# Editing an antibody Fv against a DUF7768 protein

The target was a DUF7768 domain-containing protein from Pseudomonadota.

Target sequence: MLEEAEDRVARAAIEGRQMRAGGTVISCLPKPYHDSRKPLVILESPYGGNVARNTEYARACLLDCLRRGEAPIASHLLHTQVLDDMRPDERELGIEAGLAWYRVAEKCVVYEDFGMSRGMAEGTARARSYGVPVEYRRLEGWRVAA

Starting Fv: VH: QVQLQESGPGLVKPSETLSLTCTVSGFSSSRSNIHWVRQAPGKGLEWLGVIEPDGETDYNTPFTSRLTISVDTSKNQFSLKLSSVTAADTAVYYCARYGEGAFDHWGQGTLVTVSS VL: EIVLTQSPDFQSVTPKEKVTITCRASQSVYDALHWYQQKPDQSPKLLIKHATELESGIPSRFSGSGSGTDFTLTINSLEAEDAATYYCQQYFDGVGTFGQGTKLEIK

The two are predicted to dock like this:
Amino acid sequence: MLEEAEDRVARAAIEGRQMRAGGTVISCLPKPYHDSRKPLVILESPYGGNVARNTEYARACLLDCLRRGEAPIASHLLHTQVLDDMRPDERELGIEAGLAWYRVAEKCVVYEDFGMSRGMAEGTARARSYGVPVEYRRLEGWRVAA
Amino acid sequence: QVQLQESGPGLVKPSETLSLTCTVSGFSSSRSNIHWVRQAPGKGLEWLGVIEPDGETDYNTPFTSRLTISVDTSKNQFSLKLSSVTAADTAVYYCARYGEGAFDHWGQGTLVTVSS
Amino acid sequence: EIVLTQSPDFQSVTPKEKVTITCRASQSVYDALHWYQQKPDQSPKLLIKHATELESGIPSRFSGSGSGTDFTLTINSLEAEDAATYYCQQYFDGVGTFGQGTKLEIK
């Protein structure tokens, strides 16, 4: 009985699922490997204005974060797939949801090849309010010249 | 090693076009954020405009009708043209690279005098 | 347009004293404000970026503070080589501006 429950909990942890047993939630998460831990970073880059250009740029910044061995979140690439940034209430919803990640982020990374926008500045201000360090970057040759 | 060097004529007649070149090395000119700044003798710094990595330009409001900033990537050269100059356009002209939020590299500057 | 207003325009200073220069923005630039030093016949030199971040190679006697609209550059123990003109600058929303400058001279 207990061995079967432990086996199900171990399998759920591998699959990333929680298990219930008798009205009590049993959670068995894998222990993190200290040396394999990727830094949780929030990626700041422009989005509004020239959306097509800024999206291409943000994707290049995301790749740069991944190549640095980081675990990046780019909410402006994610939330804008399901929220209409042109609607003020949906824009606010997406922004505040993205900013909420600063409660657990280890670093704010800001890509300034196109300067600082108001949205990026709101991100850096939120990062500082949670004591999250801010790192400024640019992409060397983010679009390789032919 | 990042370097910027301004060049052009030191003297321009009133009503003519001031034309300057910024030659760059140590970074790619095809995706660079380059600004132009000038300084009249004994005066402060005045931002003129920028060419951004995608080639788009933004100009300081007083200059929108007279200023053109461009790039020739085959020569690693940025250009500034200011039309219809007057004595008020006499200044040292700088090009500067925007990096990590600020102007981290500047050219030496070139003096342009507008005089008959 | 974001206007940057520096104070004072000019200050005569004694070595080893603390010097404070202010910059006020006409609207919030958050922390996107930068400080430059310019000596006679030289190009400007970046001192501080993002209001508080000291540029590599700049002496630790220089520091910056502030956010939003009110910013301060501080030189904690003035040296003779610090006689220069100081500018604040922003490039927020794609249009750059400089403060009018603050000239420091040695007494």

The site centered on a target loop, E112 to S117, and the helix after it, R118 to R128. N50, R53 and the stretch from Y136 to R143 completed the surface.

Binder residues are marked HC (heavy chain) or LC (light chain) and numbered sequentially along each chain; unmarked residues belong to the target. All structures and binding outcomes here were predicted by modeling, not measured. Each step edited the best design so far, called the template.

## 1. HC N33Q

HC N33 hydrogen-bonded to the backbone of D113. With glutamine there, predicted association was strongly disfavored, and the template stayed. The variant could not be placed reliably, so any reason is tentative, but an extra methylene may have pushed the amide past its backbone partner.

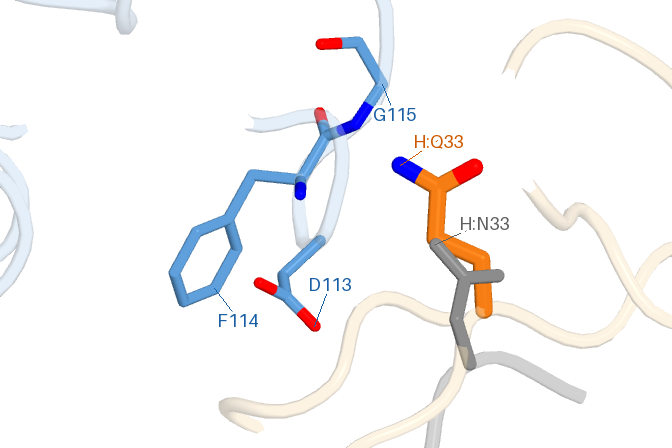
HC N33Q near D113, F114 and G115, with the old side chain gray, the new one orange and target residues blue. Here and below, any dashes link polar atoms that lie close in one sampled model; the description keeps to bonds found in a majority of the models.

## 2. HC Y98L

HC Y98 hydrogen-bonded to E112 and lay against E112 and G115. The modeled interface after the edit was more stable, and leucine entered the template. It only grazed E112, G115 and R138, while the HC G101 backbone bond to E112 and the HC D104 salt bridge to R138 disappeared. These contacts did not explain the gain.

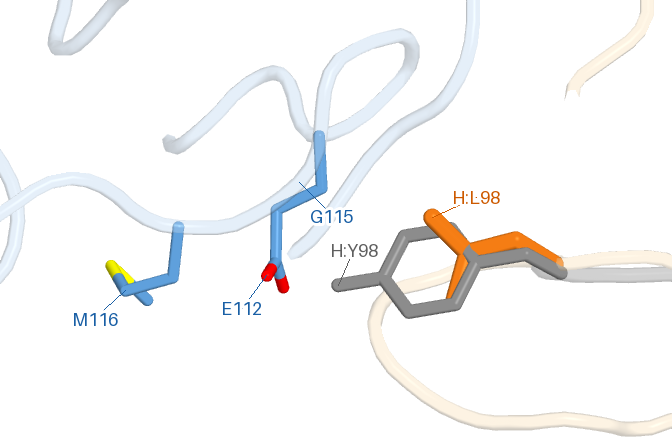
HC Y98L beside E112, G115 and M116.

## 3. HC G99D

HC G99 lightly touched E112 and R138. Aspartate rendered the binder far less potent in prediction and was dropped. No dependable pose emerged. In this template, the loop may have needed glycine's flexibility, or held the new carboxylate too near E112.

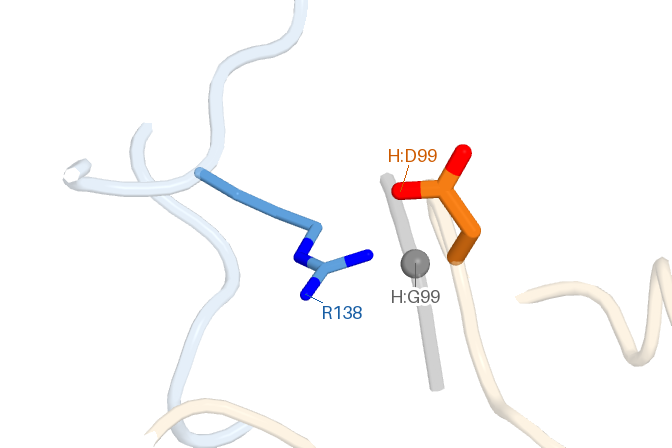
HC G99D with R138.

## 4. HC N33L + HC D54N

HC N33 bonded to the D113 backbone, while HC D54 formed a salt bridge with R53 and rested against R53 and F114. Predicted association for the pair was strongly disfavored relative to the template.

HC L33 met F114 but had no side-chain group for hydrogen bonding, and the neutral HC N54 merely brushed N50. New links from HC E52 to R53 and HC E56 to N50 apparently did not compensate. Either edit could have been responsible.

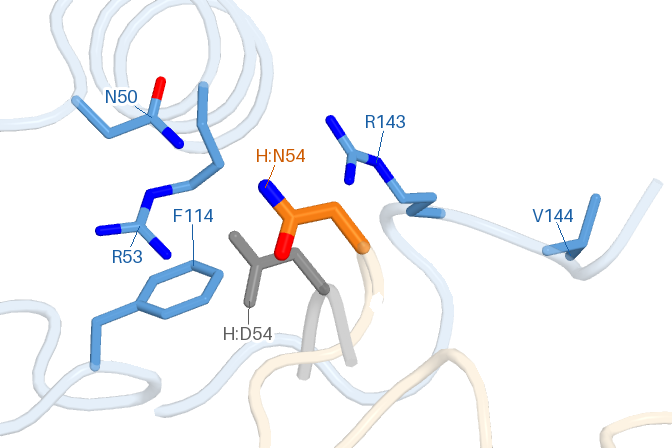
HC D54N among N50, R53, F114 and R143.

## 5. HC E52L + LC D31T

In this template HC E52 lay against F114 without a salt bridge. LC D31 paired with R128 and hydrogen-bonded to Y136. The computed interface became more stable, and both edits were carried forward.

HC L52 kept the F114 contact, and LC T31 hydrogen-bonded to R128. Leucine plausibly suited an aromatic neighbor better than an unpaired carboxylate, which is costly to strip of water, but neither edit was tested alone.

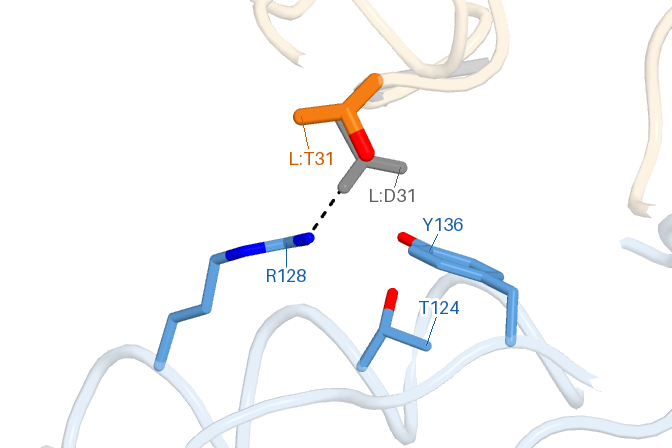
LC D31T near T124, R128 and Y136.

## 6. HC G99K

HC G99 now only grazed R138. Lysine made the binder less potent in the model and was not kept. It scarcely reached E112, and the pose shifted, with HC R31 leaving W142 for R138 and E140. The lysine may have disturbed the loop without earning a salt bridge of its own.

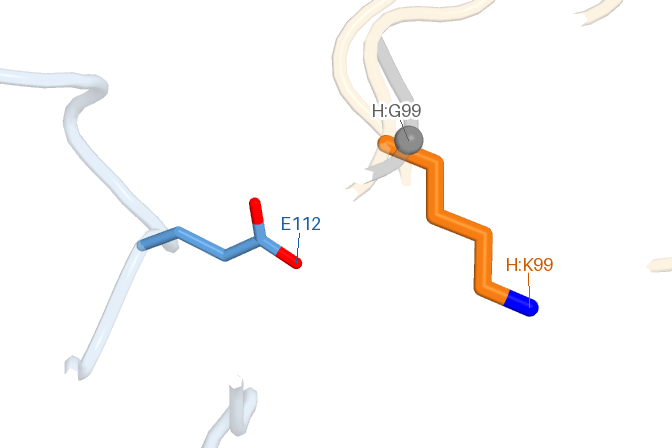
HC G99K near E112, with the old binder laid onto the new pose.

## 7. HC L98R + LC Y30P

HC L98 sat loosely by E112, G115 and R138, while LC Y30 covered A121 and E122. The variant's predicted association was disfavored, leaving the template unchanged.

In a shifted pose, HC R98 made a backbone hydrogen bond to R138, LC P30 only skimmed A125, and LC T31 lost its bond to R128. Removing the ring from the target helix was a plausible cost, though the arginine may have contributed.

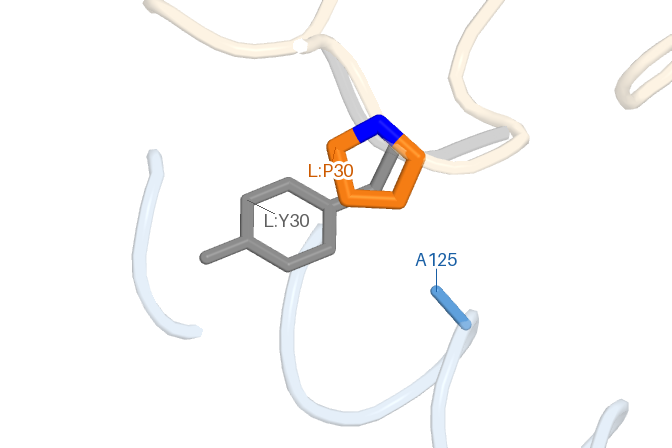
LC Y30P near A125, with the old binder laid onto the new pose.

## 8. HC L52E + HC L98Y

HC L52 rested on F114, and HC L98 grazed E112, G115 and R138. With both starting residues restored, the modeled interface was much less stable, so the leucines stayed.

HC E52 formed a salt bridge with R53, and HC Y98 regained its E112 hydrogen bond and its packing. These attractive-looking contacts did not explain the loss. Only LC D31T still differed from the start, suggesting that it could not deliver the earlier gains alone.

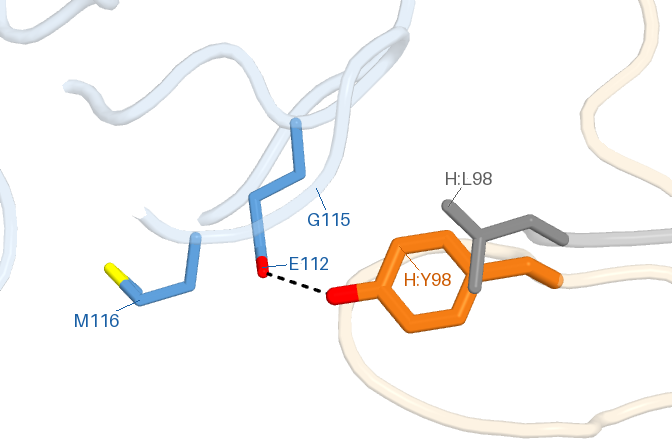
HC L98Y beside E112, G115 and M116.

## 9. LC F92I

LC F92 spread across M116, S117, R118 and A121. Isoleucine rendered the binder more potent in prediction and joined the template.

LC I92 touched just R118 and A121, but the pose shifted. The backbones of HC R31 and HC L98 gained hydrogen bonds to R138, that of HC E100 bonded to E112, and HC R97 no longer sat near the like-charged R138. The smaller side chain probably let the whole Fv settle more favorably.

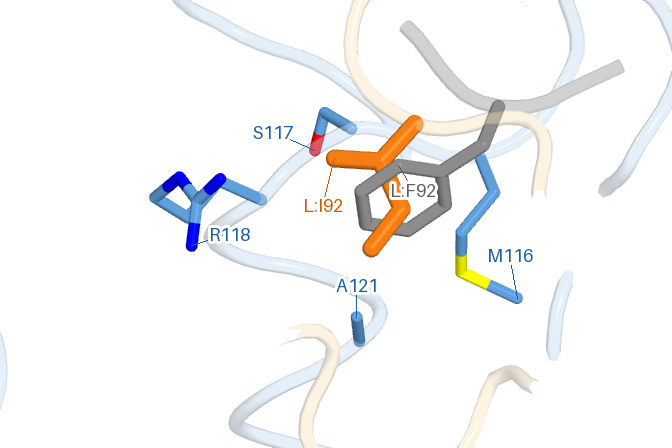
LC F92I against M116, S117, R118 and A121.

## 10. HC R31K + LC Y30N

HC R31 made a backbone bond to R138 and a salt bridge to E140, while LC Y30 lay along R118, A121, E122 and A125. Computed association was strongly disfavored, and the pair was discarded.

HC K31 still touched E140 but made neither polar link. LC N30 bonded to the A121 backbone yet covered only A121 and A125, and its neighbors LC T31 and LC I92 lost helix contacts. Reduced helix coverage, the lost HC links, or both could have accounted for this.

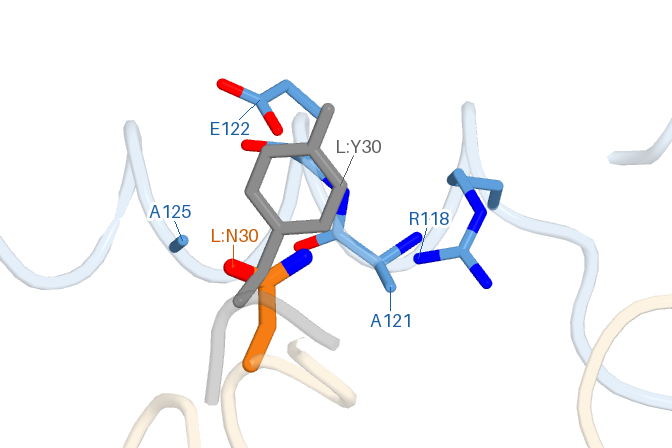
LC Y30N along R118, A121, E122 and A125.

## 11. HC S32D + LC S28T

HC S32 scarcely touched R138, and LC S28 bonded to R118 through its backbone. The interface was predicted to be about as stable as before, so the template stayed.

LC T28 kept that bond, as expected of a main-chain contact. HC D32 gained a salt bridge to R138, perhaps worth no more than the cost of desolvating the charges.

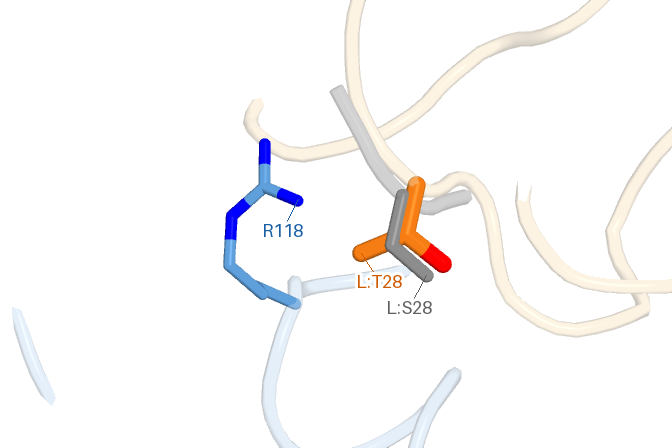
LC S28T with R118.

## 12. HC R31L + LC Y30R

HC R31 engaged R138 and E140, and LC Y30 covered the target helix. The edits left the binder far less potent in the model and were rejected. No trustworthy pose was found. Leucine could not have paired with E140, and arginine may have been repelled by R118, but both explanations were conjecture.

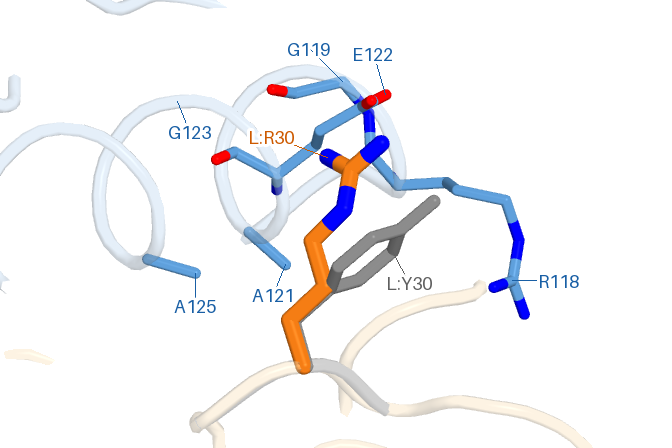
LC Y30R near R118, A121, E122 and A125, with the variant laid onto the earlier design's pose.

## 13. HC L98Y + HC G99D

HC L98 made a backbone bond to R138, and HC G99 grazed E112 and R138. Predicted association for the pair was favored over the template, and both edits were adopted.

HC Y98 lay against E112 and G115, while HC D99 formed a salt bridge with R138 despite sitting near the like-charged E112. Both edits had appeared in much poorer variants, in steps 3 and 8. They may have supported each other, or the pose reached in step 9 may have accommodated them.

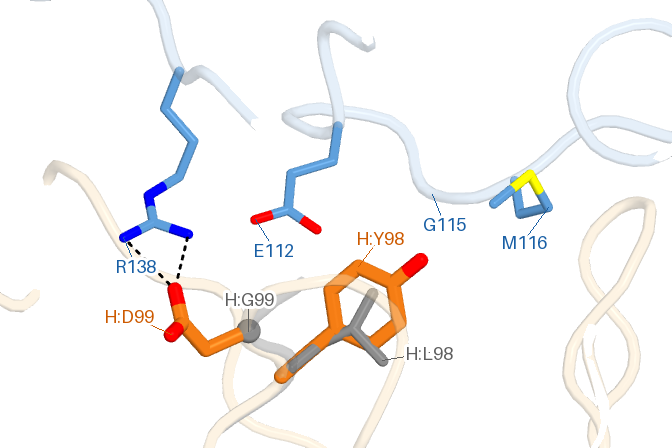
HC L98Y + HC G99D with E112, G115, M116 and R138.

## 14. HC E100S

HC E100 bonded to E112 through its backbone and leaned on Y136. The modeled interface was about as stable with serine, and glutamate was retained. HC S100 preserved both contacts, and HC P53 gained one with W142. The charge at HC position 100 apparently mattered little.

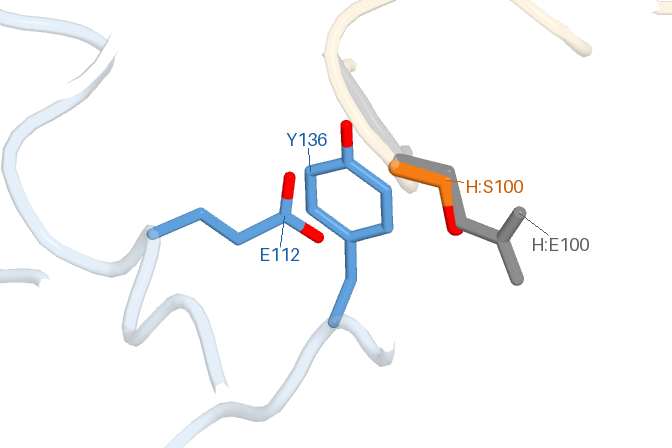
HC E100S near E112 and Y136.

## 15. HC S32Y + HC P53V

HC S32 brushed R138, and HC P53 rested on D113 and F114. The pair left predicted potency essentially unchanged and was not adopted.

HC Y32 packed against R138 and hydrogen-bonded to it, but HC V53 kept only D113. HC D54 also lost its packing against R53, and LC D93 its salt bridge to R118. Gains and losses may have canceled.

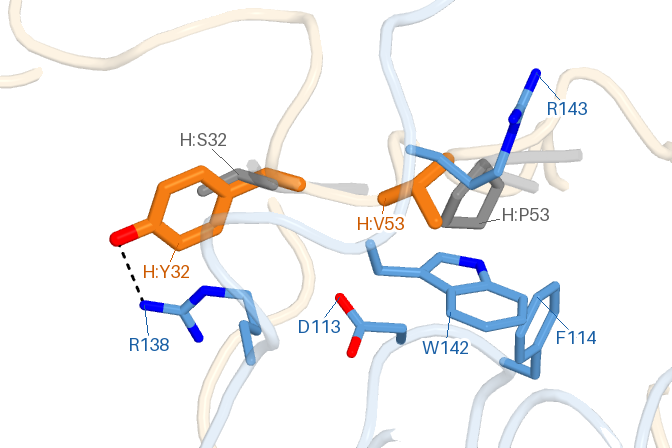
HC S32Y + HC P53V with D113, F114, R138 and W142.

## 16. HC D99K + HC E100K

HC D99 paired with R138 close to E112, while HC E100 contacted E112 and Y136. With both charges reversed, computed association was on par with the template, which stayed.

HC K99 only grazed E112, and HC K100 kept the backbone bond and the Y136 contact. Relief of repulsion from E112 may have offset the lost salt bridge, which cautioned against crediting step 13 to that bridge alone.

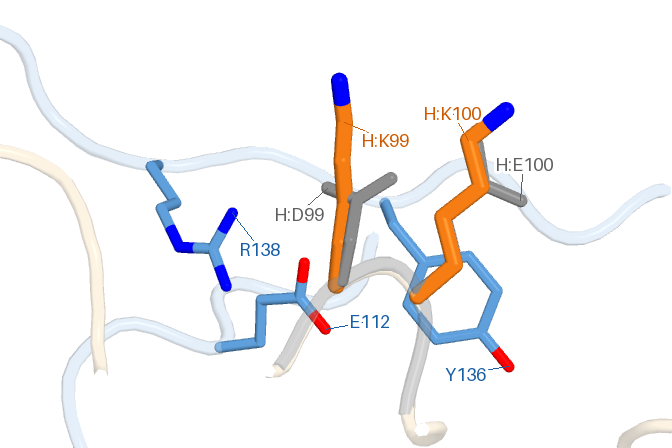
HC D99K + HC E100K with E112, Y136 and R138.

## What the predictions favored

The best design came from step 13 and was predicted to bind far better than the start. It carried HC E52L + HC G99D + LC D31T + LC F92I, with HC Y98 restored.

Final Fv: VH: QVQLQESGPGLVKPSETLSLTCTVSGFSSSRSNIHWVRQAPGKGLEWLGVILPDGETDYNTPFTSRLTISVDTSKNQFSLKLSSVTAADTAVYYCARYDEGAFDHWGQGTLVTVSS VL: EIVLTQSPDFQSVTPKEKVTITCRASQSVYTALHWYQQKPDQSPKLLIKHATELESGIPSRFSGSGSGTDFTLTINSLEAEDAATYYCQQYIDGVGTFGQGTKLEIK

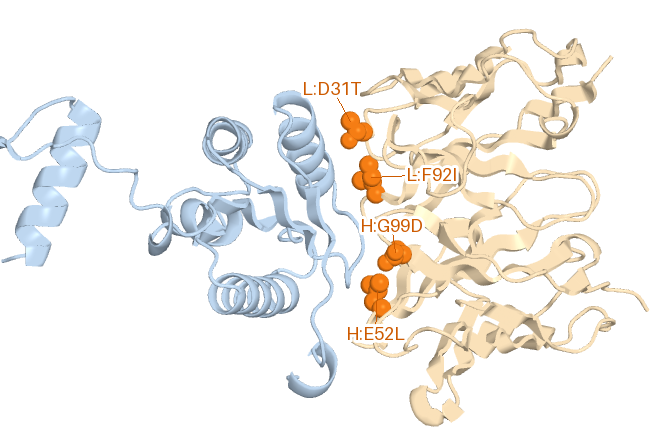
The final complex, with the target pale blue, the binder pale orange and side chains that differ from the start as orange spheres.

Along the target helix, the predictions favored a broad aromatic at LC position 30 and a compact hydrophobe at LC position 92. LC T31 and LC E53 offered polar partners to R128, while LC D93 held the M116 backbone and R118. Around the central loop, they favored the short amide of HC N33 at D113, a nonpolar HC L52 against F114, and the acids HC D54 and HC E56 facing R53. HC R31 engaged R138 and E140.

The CDR-H3 loop depended on context. HC Y98 + HC D99 helped as a pair in the later template, whereas HC position 100 bonded through its backbone and tolerated quite different side chains. Added contacts from HC position 32 brought no net gain in the pairs tried.

The clearest edit to avoid was lengthening HC N33. Replacing LC Y30, HC R31 or HC D54 also accompanied weaker predicted binding every time, although always alongside another edit.